# Mutating a minibinder against a *Cellvibrio* roadblock/LC7 domain-containing protein

Target sequence: MMIEKNDFVIEKSELKNIFSKIFSSCNSIYATLISTTDGHPLVKQSRVNLNESTLAAMTSSCIALGDRIATEVEQNGCELTLIQNTEGYLAIKRVSRKWVITVLADKNVNLGLLLTATKNAAKLLEEELLASIKN

Starting binder: SPLTQREILLMVAIYAMVFRAQGGTEEAFERLLRIAKAQADSPEAFEEIRRRLQAEKEEYLRRRRQ

Folding the sequences together gives this model.
């Protein structure tokens, strides 16, 4: 389980299953962060040092900009942003109105697999949350 | 925009899951309350979130004693 030990590392929780499925689906994925749309990190799992506070703030700004662009072109709201960088990729996926899941992968990732893994993780998180409030 | 009851319940669910994932510490709980306060759109919404998270914390701690 544990790749890195700090305040945001998953120990034993319902979220461990979601993160395990993401990492097991694609070896090129090396970090995942769940954060709020207003820029607060909630929980991460990462094989590298990750400044989760900075990443959470930046992904919040990215979603906000995406929302403004989507509104400008009459596409409503931003649901997913993919950023392709020289040494890797990140997928930034909205989970309902309040949360964001961000997935980082190295440059050798199968892009379709990254996007599928990210979308499935968001769906599983939402399903887990809905199941927990059923009672 | 105002939080719906469904959104409040989802916030409690995810923050309780994060609390447990972080080992159920007082520090984790206090951090999550600060985040919940920032996201709440009214004192009444925050109080409901706080009350429910407190109950989740107490349940978690009770189970760990077993």
């Amino acid at each position: 389980m544990m790749i890195e030990k700090n305040d945001f590392v998953i120990e034993k929780s319902e979220l461990k299953n979601i993160f395990s499925k993401i990492f097991s689906s694609c070896n090129s994925i090396y970090a995942t962060l769940i954060s709020t749309t207003d820029g607060h990190p909630l929980v991460k799992q990462s094989r590298v040092n990750l400044n989760e506070s900075t990443l959470a703030a930046m992904t919040s700004s990215c979603i906000a900009l995406g929302d403004r662009i989507a509104t400008e072109v009459e596409q409503n709201g931003c649901e997913l942003t993919l950023i392709q960088n020289t040494e890797g990729y990140l997928a930034i996926k909205r989970v309902s109105r309040k949360w964001v899941i961000t997935v980082l992968a190295d440059k050798n990732v199968n892009l379709g697999l990254l996007l599928t893994a990210t979308k499935n993780a968001a769906k599983l998180l939402e399903e887990e949350l809905l199941a927990s409030i059923k009672n | 925009s105002p939080l719906t009851q469904r959104e409040i319940l989802l916030m409690v669910a995810i923050y309780a899951m994060v609390f447990r994932a972080q080992g159920g510490t007082e520090e984790a709980f206090e951090r999550l309350l600060r985040i919940a306060k920032a996201q709440a759109d009214s004192p009444e919404a925050f109080e409901e979130i706080r009350r429910r998270l407190q109950a989740e914390k107490e349940e978690y701690l009770r189970r760990r004693r077993q």

The site combines a hydrophobic target helix (Leu125, Leu129, Leu130, Ile133), strands bearing Leu42, Val43 and Trp99, and loops carrying Glu14, Asp38, His40, Arg97 and Lys98. The 66-residue binder meets it mainly through its first two helices.

No binder here was made or assayed; all structures and binding effects are predictions. Each round mutates the incumbent, the best binder so far, and is judged against it.

## Round 1: Arg31→His

Arg31→His, in the second helix, is predicted to be damaging. Arginine packs against target Phe8 and hydrogen-bonds to the Pro41 backbone, whereas histidine, probably too short, makes no lasting contact. Binder Gln22 also loses target Asp7.

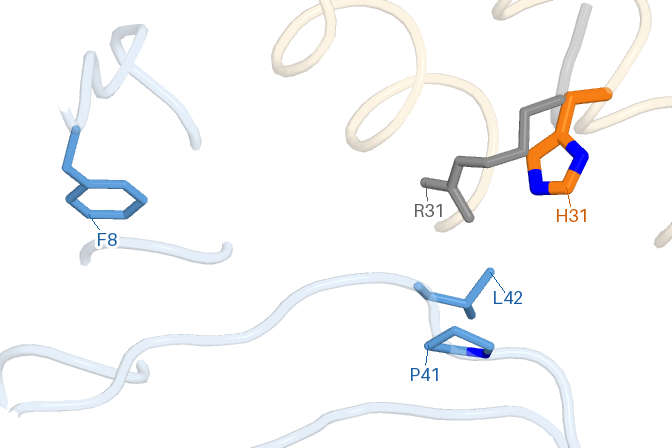
Arg31→His near target Phe8, Pro41 and Leu42, with the old side chain gray, the new one orange and target residues blue. Only one of the repeated predictions is pictured each time, with dashes for its possible hydrogen bonds; the text follows the consensus of the predictions, so the two can differ.

## Round 2: Tyr15→Gly

The predicted effect of Tyr15→Gly, in the first helix, is negative. The ring rests on target Leu42, and glycine leaves nothing in its place. Contacts with target Asp7 and Phe8 also disappear, and glycine's flexibility may loosen the helix.

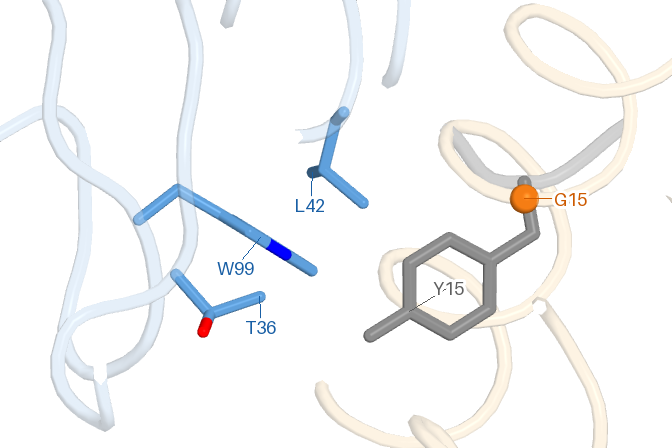
Tyr15→Gly beside target Thr36, Leu42 and Trp99.

## Round 3: Ala13→Ile/Tyr15→Leu

Ala13→Ile/Tyr15→Leu is predicted to be severely damaging. Binder Ala13 only grazes target Leu129, Ser132 and Ile133, so isoleucine might crowd that helix, while leucine removes the ring from target Leu42. The mutant has no reliable modelled placement, leaving both explanations open.

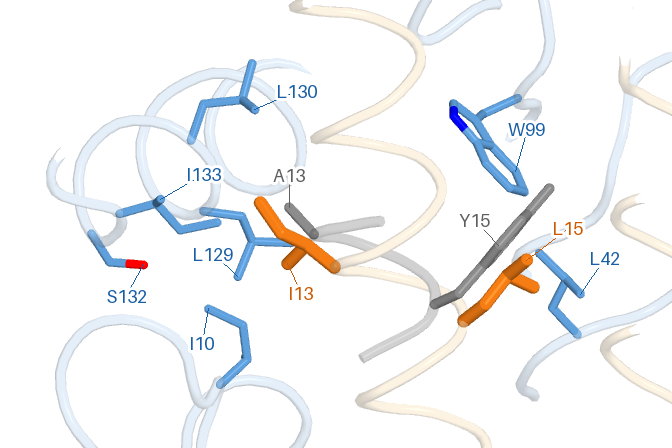
Ala13→Ile/Tyr15→Leu with target Leu42, Trp99, Leu129 and Ile133.

## Round 4: Ile35→Thr

For Ile35→Thr, the predicted effect is negative. From the second helix, isoleucine covers target His40 and Leu42; the smaller, more polar threonine merely brushes Thr36. Lost hydrophobic packing is the likely cost. The starting design remains the incumbent.

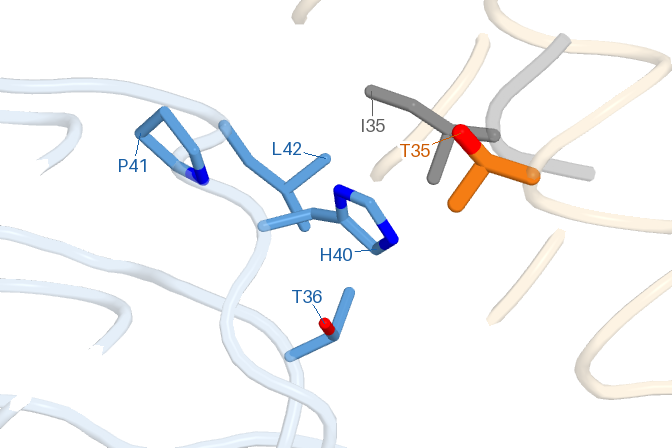
Ile35→Thr near target Thr36, His40 and Leu42.

## Round 5: Leu9→Gln/Ala21→Ile

Leu9→Gln/Ala21→Ile is predicted to be advantageous and becomes the incumbent. Gln9 trades packing on target Ile133 for a hydrogen bond to the Asn135 backbone. Ile21 gives up alanine's backbone hydrogen bond with target Glu11 but packs against Glu11, Leu15 and Val43. Binder Arg6 also gains a salt bridge to target Glu126. This round alone cannot divide the credit.

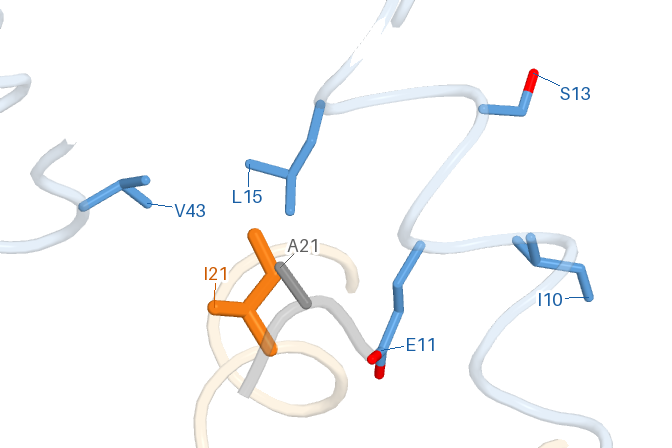
Ala21→Ile beside target Glu11, Leu15 and Val43.

## Round 6: Met17→Lys

Met17→Lys has a positive predicted effect and is carried forward. Methionine packs against target Glu14 and Leu129. Lysine keeps both, reaches Leu15 and forms a salt bridge with Glu14. A hydrocarbon stem with a charged tip seems well matched to this border between leucines and an acidic residue.

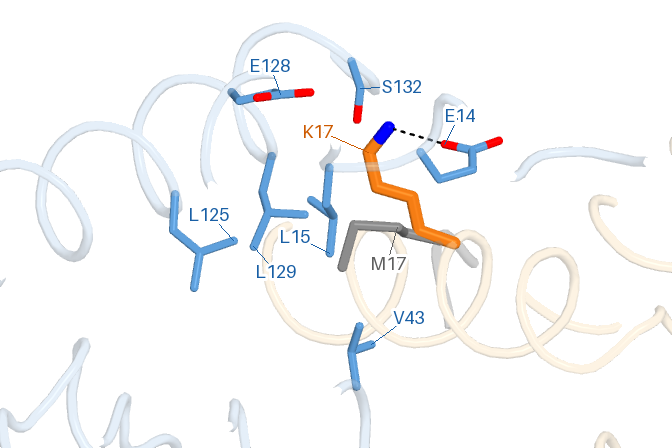
Met17→Lys among target Glu14, Leu15, Glu128 and Leu129.

## Round 7: Lys17→Arg

Lys17→Arg is predicted to be damaging. Arginine retains the salt bridge and both leucine contacts and adds a hydrogen bond to target Ser132, but no longer packs against Glu14. Charge alone is apparently insufficient, and lysine's slimmer tip may fit better.

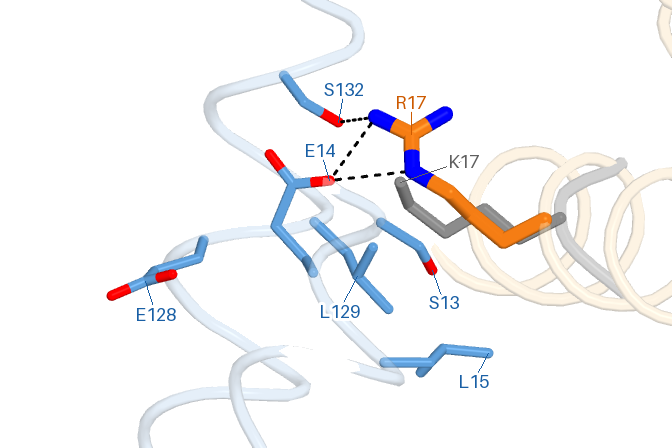
Lys17→Arg near target Glu14, Leu15, Leu129 and Ser132.

## Round 8: Leu10→Phe/Ala13→Leu

The predicted effect of Leu10→Phe/Ala13→Leu is strongly negative. Phe10 keeps target Trp99 and Leu130 but loses Glu126 and Leu129, while Leu13 adds Ile133 to alanine's Leu129 contact. Binder Arg20 loses its salt bridge to target Glu14. Extra bulk on adjacent helical turns may disturb the fit, though neither mutation is tested alone.

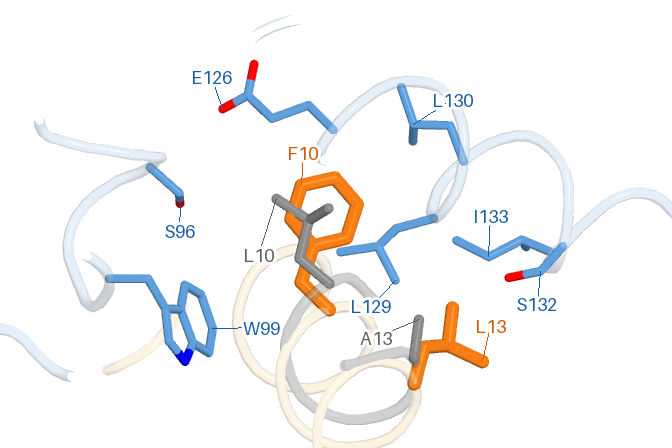
Leu10→Phe/Ala13→Leu against target Trp99, Leu129, Leu130 and Ile133.

## Round 9: Ile21→Ala

The reversion Ile21→Ala is predicted to be highly damaging. Isoleucine packs against target Glu14, Leu15 and Val43, whereas alanine scarcely reaches Lys12. This isolates position 21 and suggests that filling this hydrophobic patch contributed to the gain in round 5.

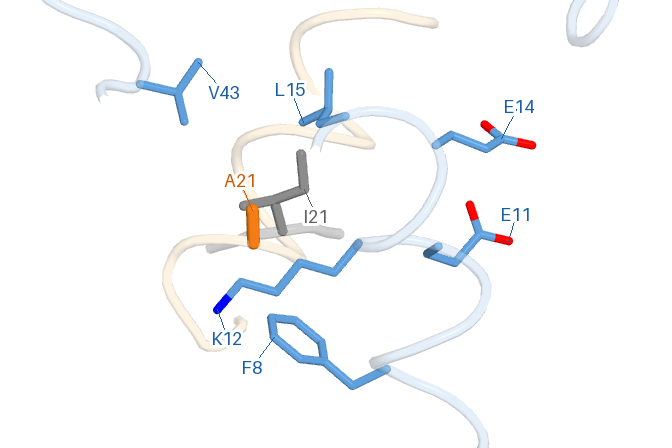
Ile21→Ala near target Lys12, Glu14, Leu15 and Val43.

## Round 10: Leu3→Tyr/Ile35→Thr

Leu3→Tyr/Ile35→Thr has a strongly negative predicted effect. In the incumbent, Leu3 of the N-terminal loop skims target Arg97 and Lys98, and Ile35 rests on His40. The mutant cannot be placed with confidence. Thr35 was already unfavorable in round 4, but tyrosine's share is unknown.

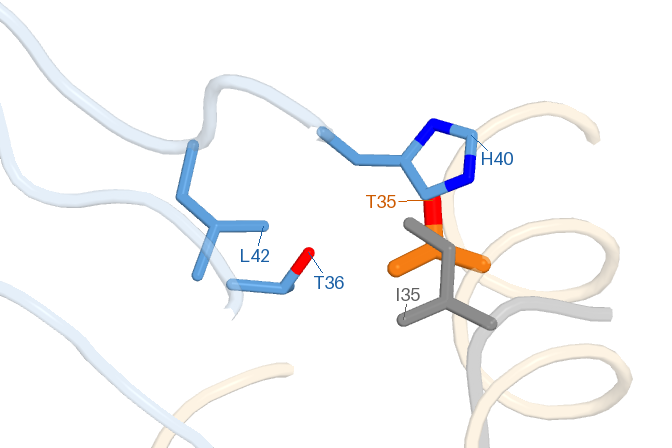
Ile35→Thr with target Thr36, His40 and Leu42.

## Round 11: Leu3→Val/Arg6→Val

Leu3→Val/Arg6→Val is predicted to be very damaging. Val3 has no persistent target contact. Val6, early in the first helix, only grazes target Ile133, forfeiting arginine's salt bridge to Glu126 and packing on Leu130. The binder shifts, and its Pro2 loses a backbone hydrogen bond to target Arg97. The lost charge is a plausible but unseparated cause.

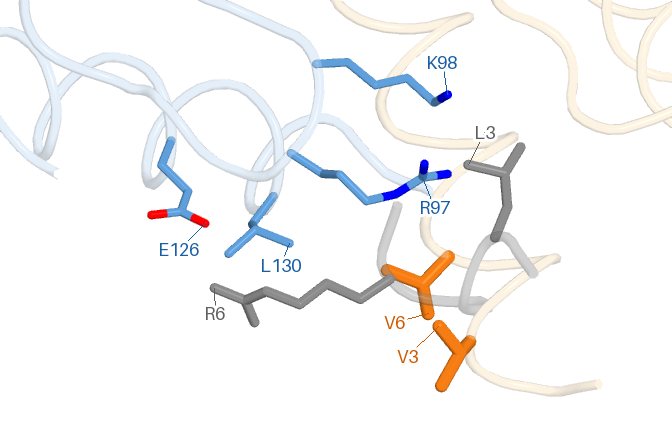
Leu3→Val/Arg6→Val near target Arg97, Lys98, Glu126 and Leu130.

## Round 12: Ile14→Met

Ile14→Met is predicted to be advantageous, giving a new incumbent. Methionine keeps isoleucine's contacts with target Trp99 and Leu129 and also reaches Leu125, probably because a flexible, unbranched chain extends farther into this hydrophobic cluster. Binder Lys17 gains a hydrogen bond to target Ser132.

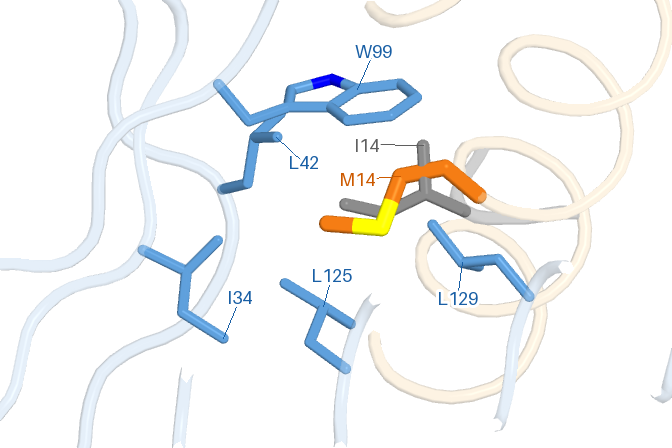
Ile14→Met among target Leu42, Trp99, Leu125 and Leu129.

## Round 13: Gln39→Glu

With Gln39→Glu, the predicted effect is negative. From the second helix, glutamine packs on target Thr36 and Lys98 and makes backbone hydrogen bonds with Lys98. Glutamate instead forms a salt bridge to Lys98 and hydrogen-bonds to Thr36 and His40, but sits close to acidic Asp38. Repulsion may outweigh these gains, and binder Tyr15 also loses target Trp99.

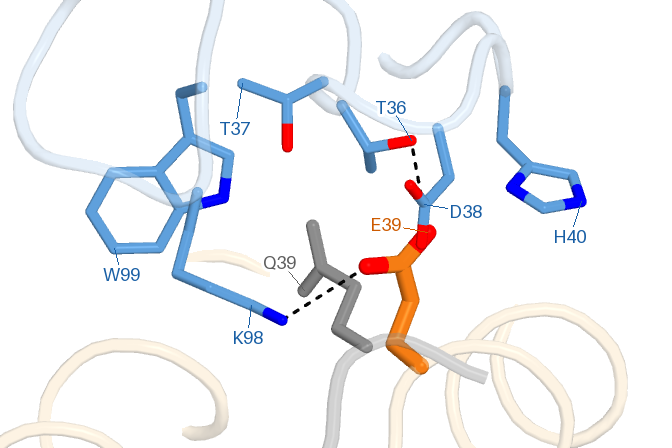
Gln39→Glu beside target Thr36, Asp38, His40 and Lys98.

## Round 14: Ala38→Leu

Ala38→Leu is predicted to be damaging. This second-helix alanine lies just within reach of target Asp38. Leucine gains packing on His40, while binder Tyr15 stops packing on target Trp99. That exchange may be unfavorable, but the contacts offer no clear explanation.

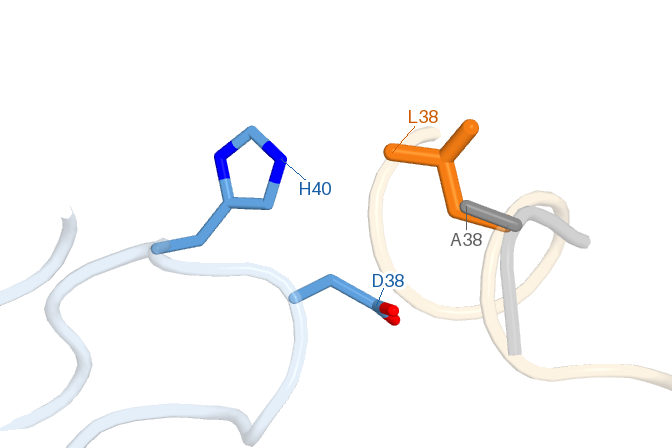
Ala38→Leu near target Asp38 and His40.

## Round 15: Met11→Trp

Met11→Trp carries a large negative predicted effect. Both side chains pack against target Lys98 and Trp99, but binder Met14 now loses target Leu125. The rigid indole may prop the first helix away from the hydrophobic cluster.

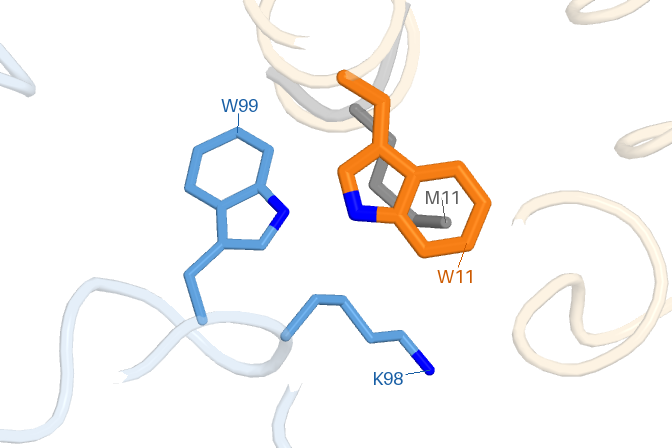
Met11→Trp against target Lys98 and Trp99.

## Round 16: Leu10→Ile/Arg20→Tyr

Leu10→Ile/Arg20→Tyr is predicted to be damaging. Ile10 retains target Trp99, Leu129 and Leu130 but misses Ile133. Farther along the first helix, Tyr20 packs on target Phe8 in place of arginine's salt bridge to Glu14. Either loss could be responsible.

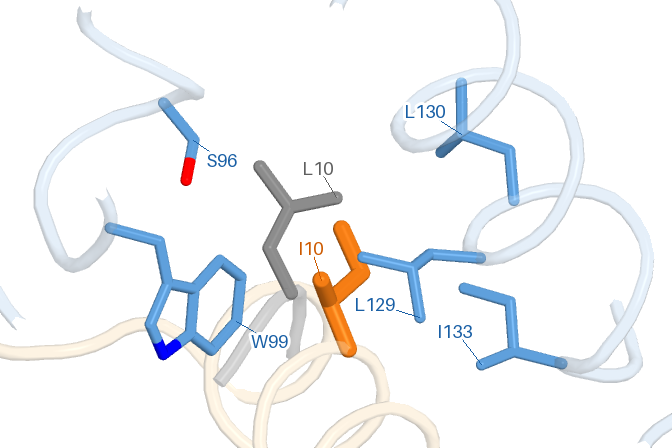
Leu10→Ile with target Trp99, Leu129, Leu130 and Ile133.

## Round 17: Leu10→Met

Leu10→Met is predicted to be tolerated, with essentially no change, and the incumbent stays. Methionine keeps target Trp99, Leu129 and Leu130 and exchanges Ile133 for Glu126. Losing Ile133 therefore need not be costly, and either aliphatic chain appears to fill this space.

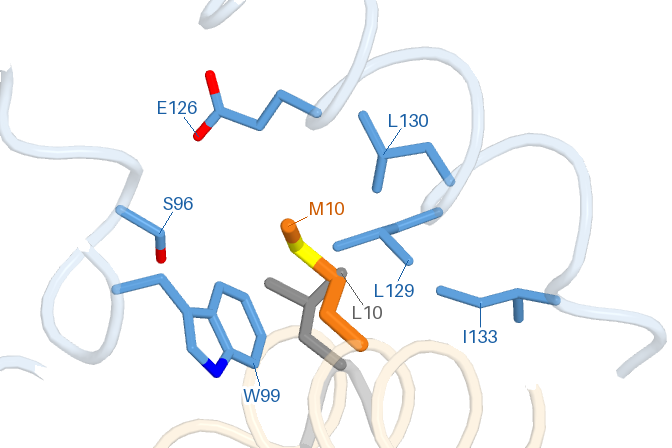
Leu10→Met near target Trp99, Glu126, Leu129, Leu130 and Ile133.

## The resulting design

The best design comes from round 12 and carries Leu9→Gln/Ile14→Met/Met17→Lys/Ala21→Ile. Its interface is modelled with confidence, and its predicted binding is far better than the starting design's.

Final binder: SPLTQREIQLMVAMYAKVFRIQGGTEEAFERLLRIAKAQADSPEAFEEIRRRLQAEKEEYLRRRRQ

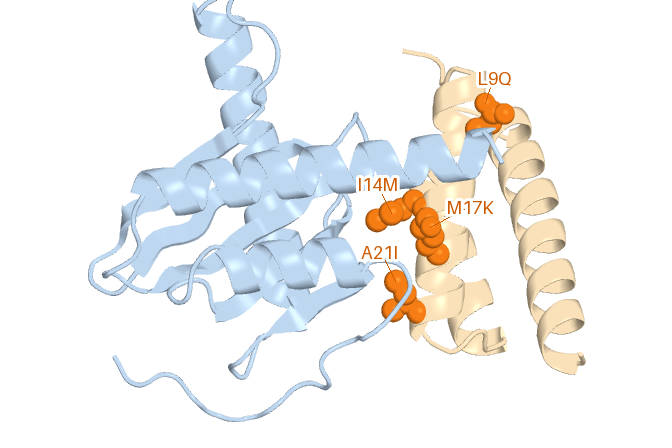
The final complex, with the target pale blue, the binder pale orange and side chains that differ from the start as orange spheres.

## What this target wants from a binder

The predictions favor a first helix that lays flexible aliphatic side chains around target Trp99: leucine or methionine at binder position 10, and methionine at 11 and 14. Binder Tyr15 and Val18 cover target Leu42, and Ile21 fills the patch at target Leu15 and Val43. Near acidic target Glu14 and Glu128, lysine is preferred at 17 over methionine or arginine, with binder Arg20 also pairing with Glu14.

On the second helix, the predictions favor Arg31 reaching the target Pro41 backbone, Ile35 against target His40, and neutral Gln39 beside target Lys98.

They disfavor cutting back binder positions 15, 21, 31 or 35, adding bulk at 11 or 38, and placing a negative charge near target Asp38. Enlarging binder Ala13 and replacing Leu3, Arg6 or Arg20 also fare poorly, though that evidence comes only from paired mutations.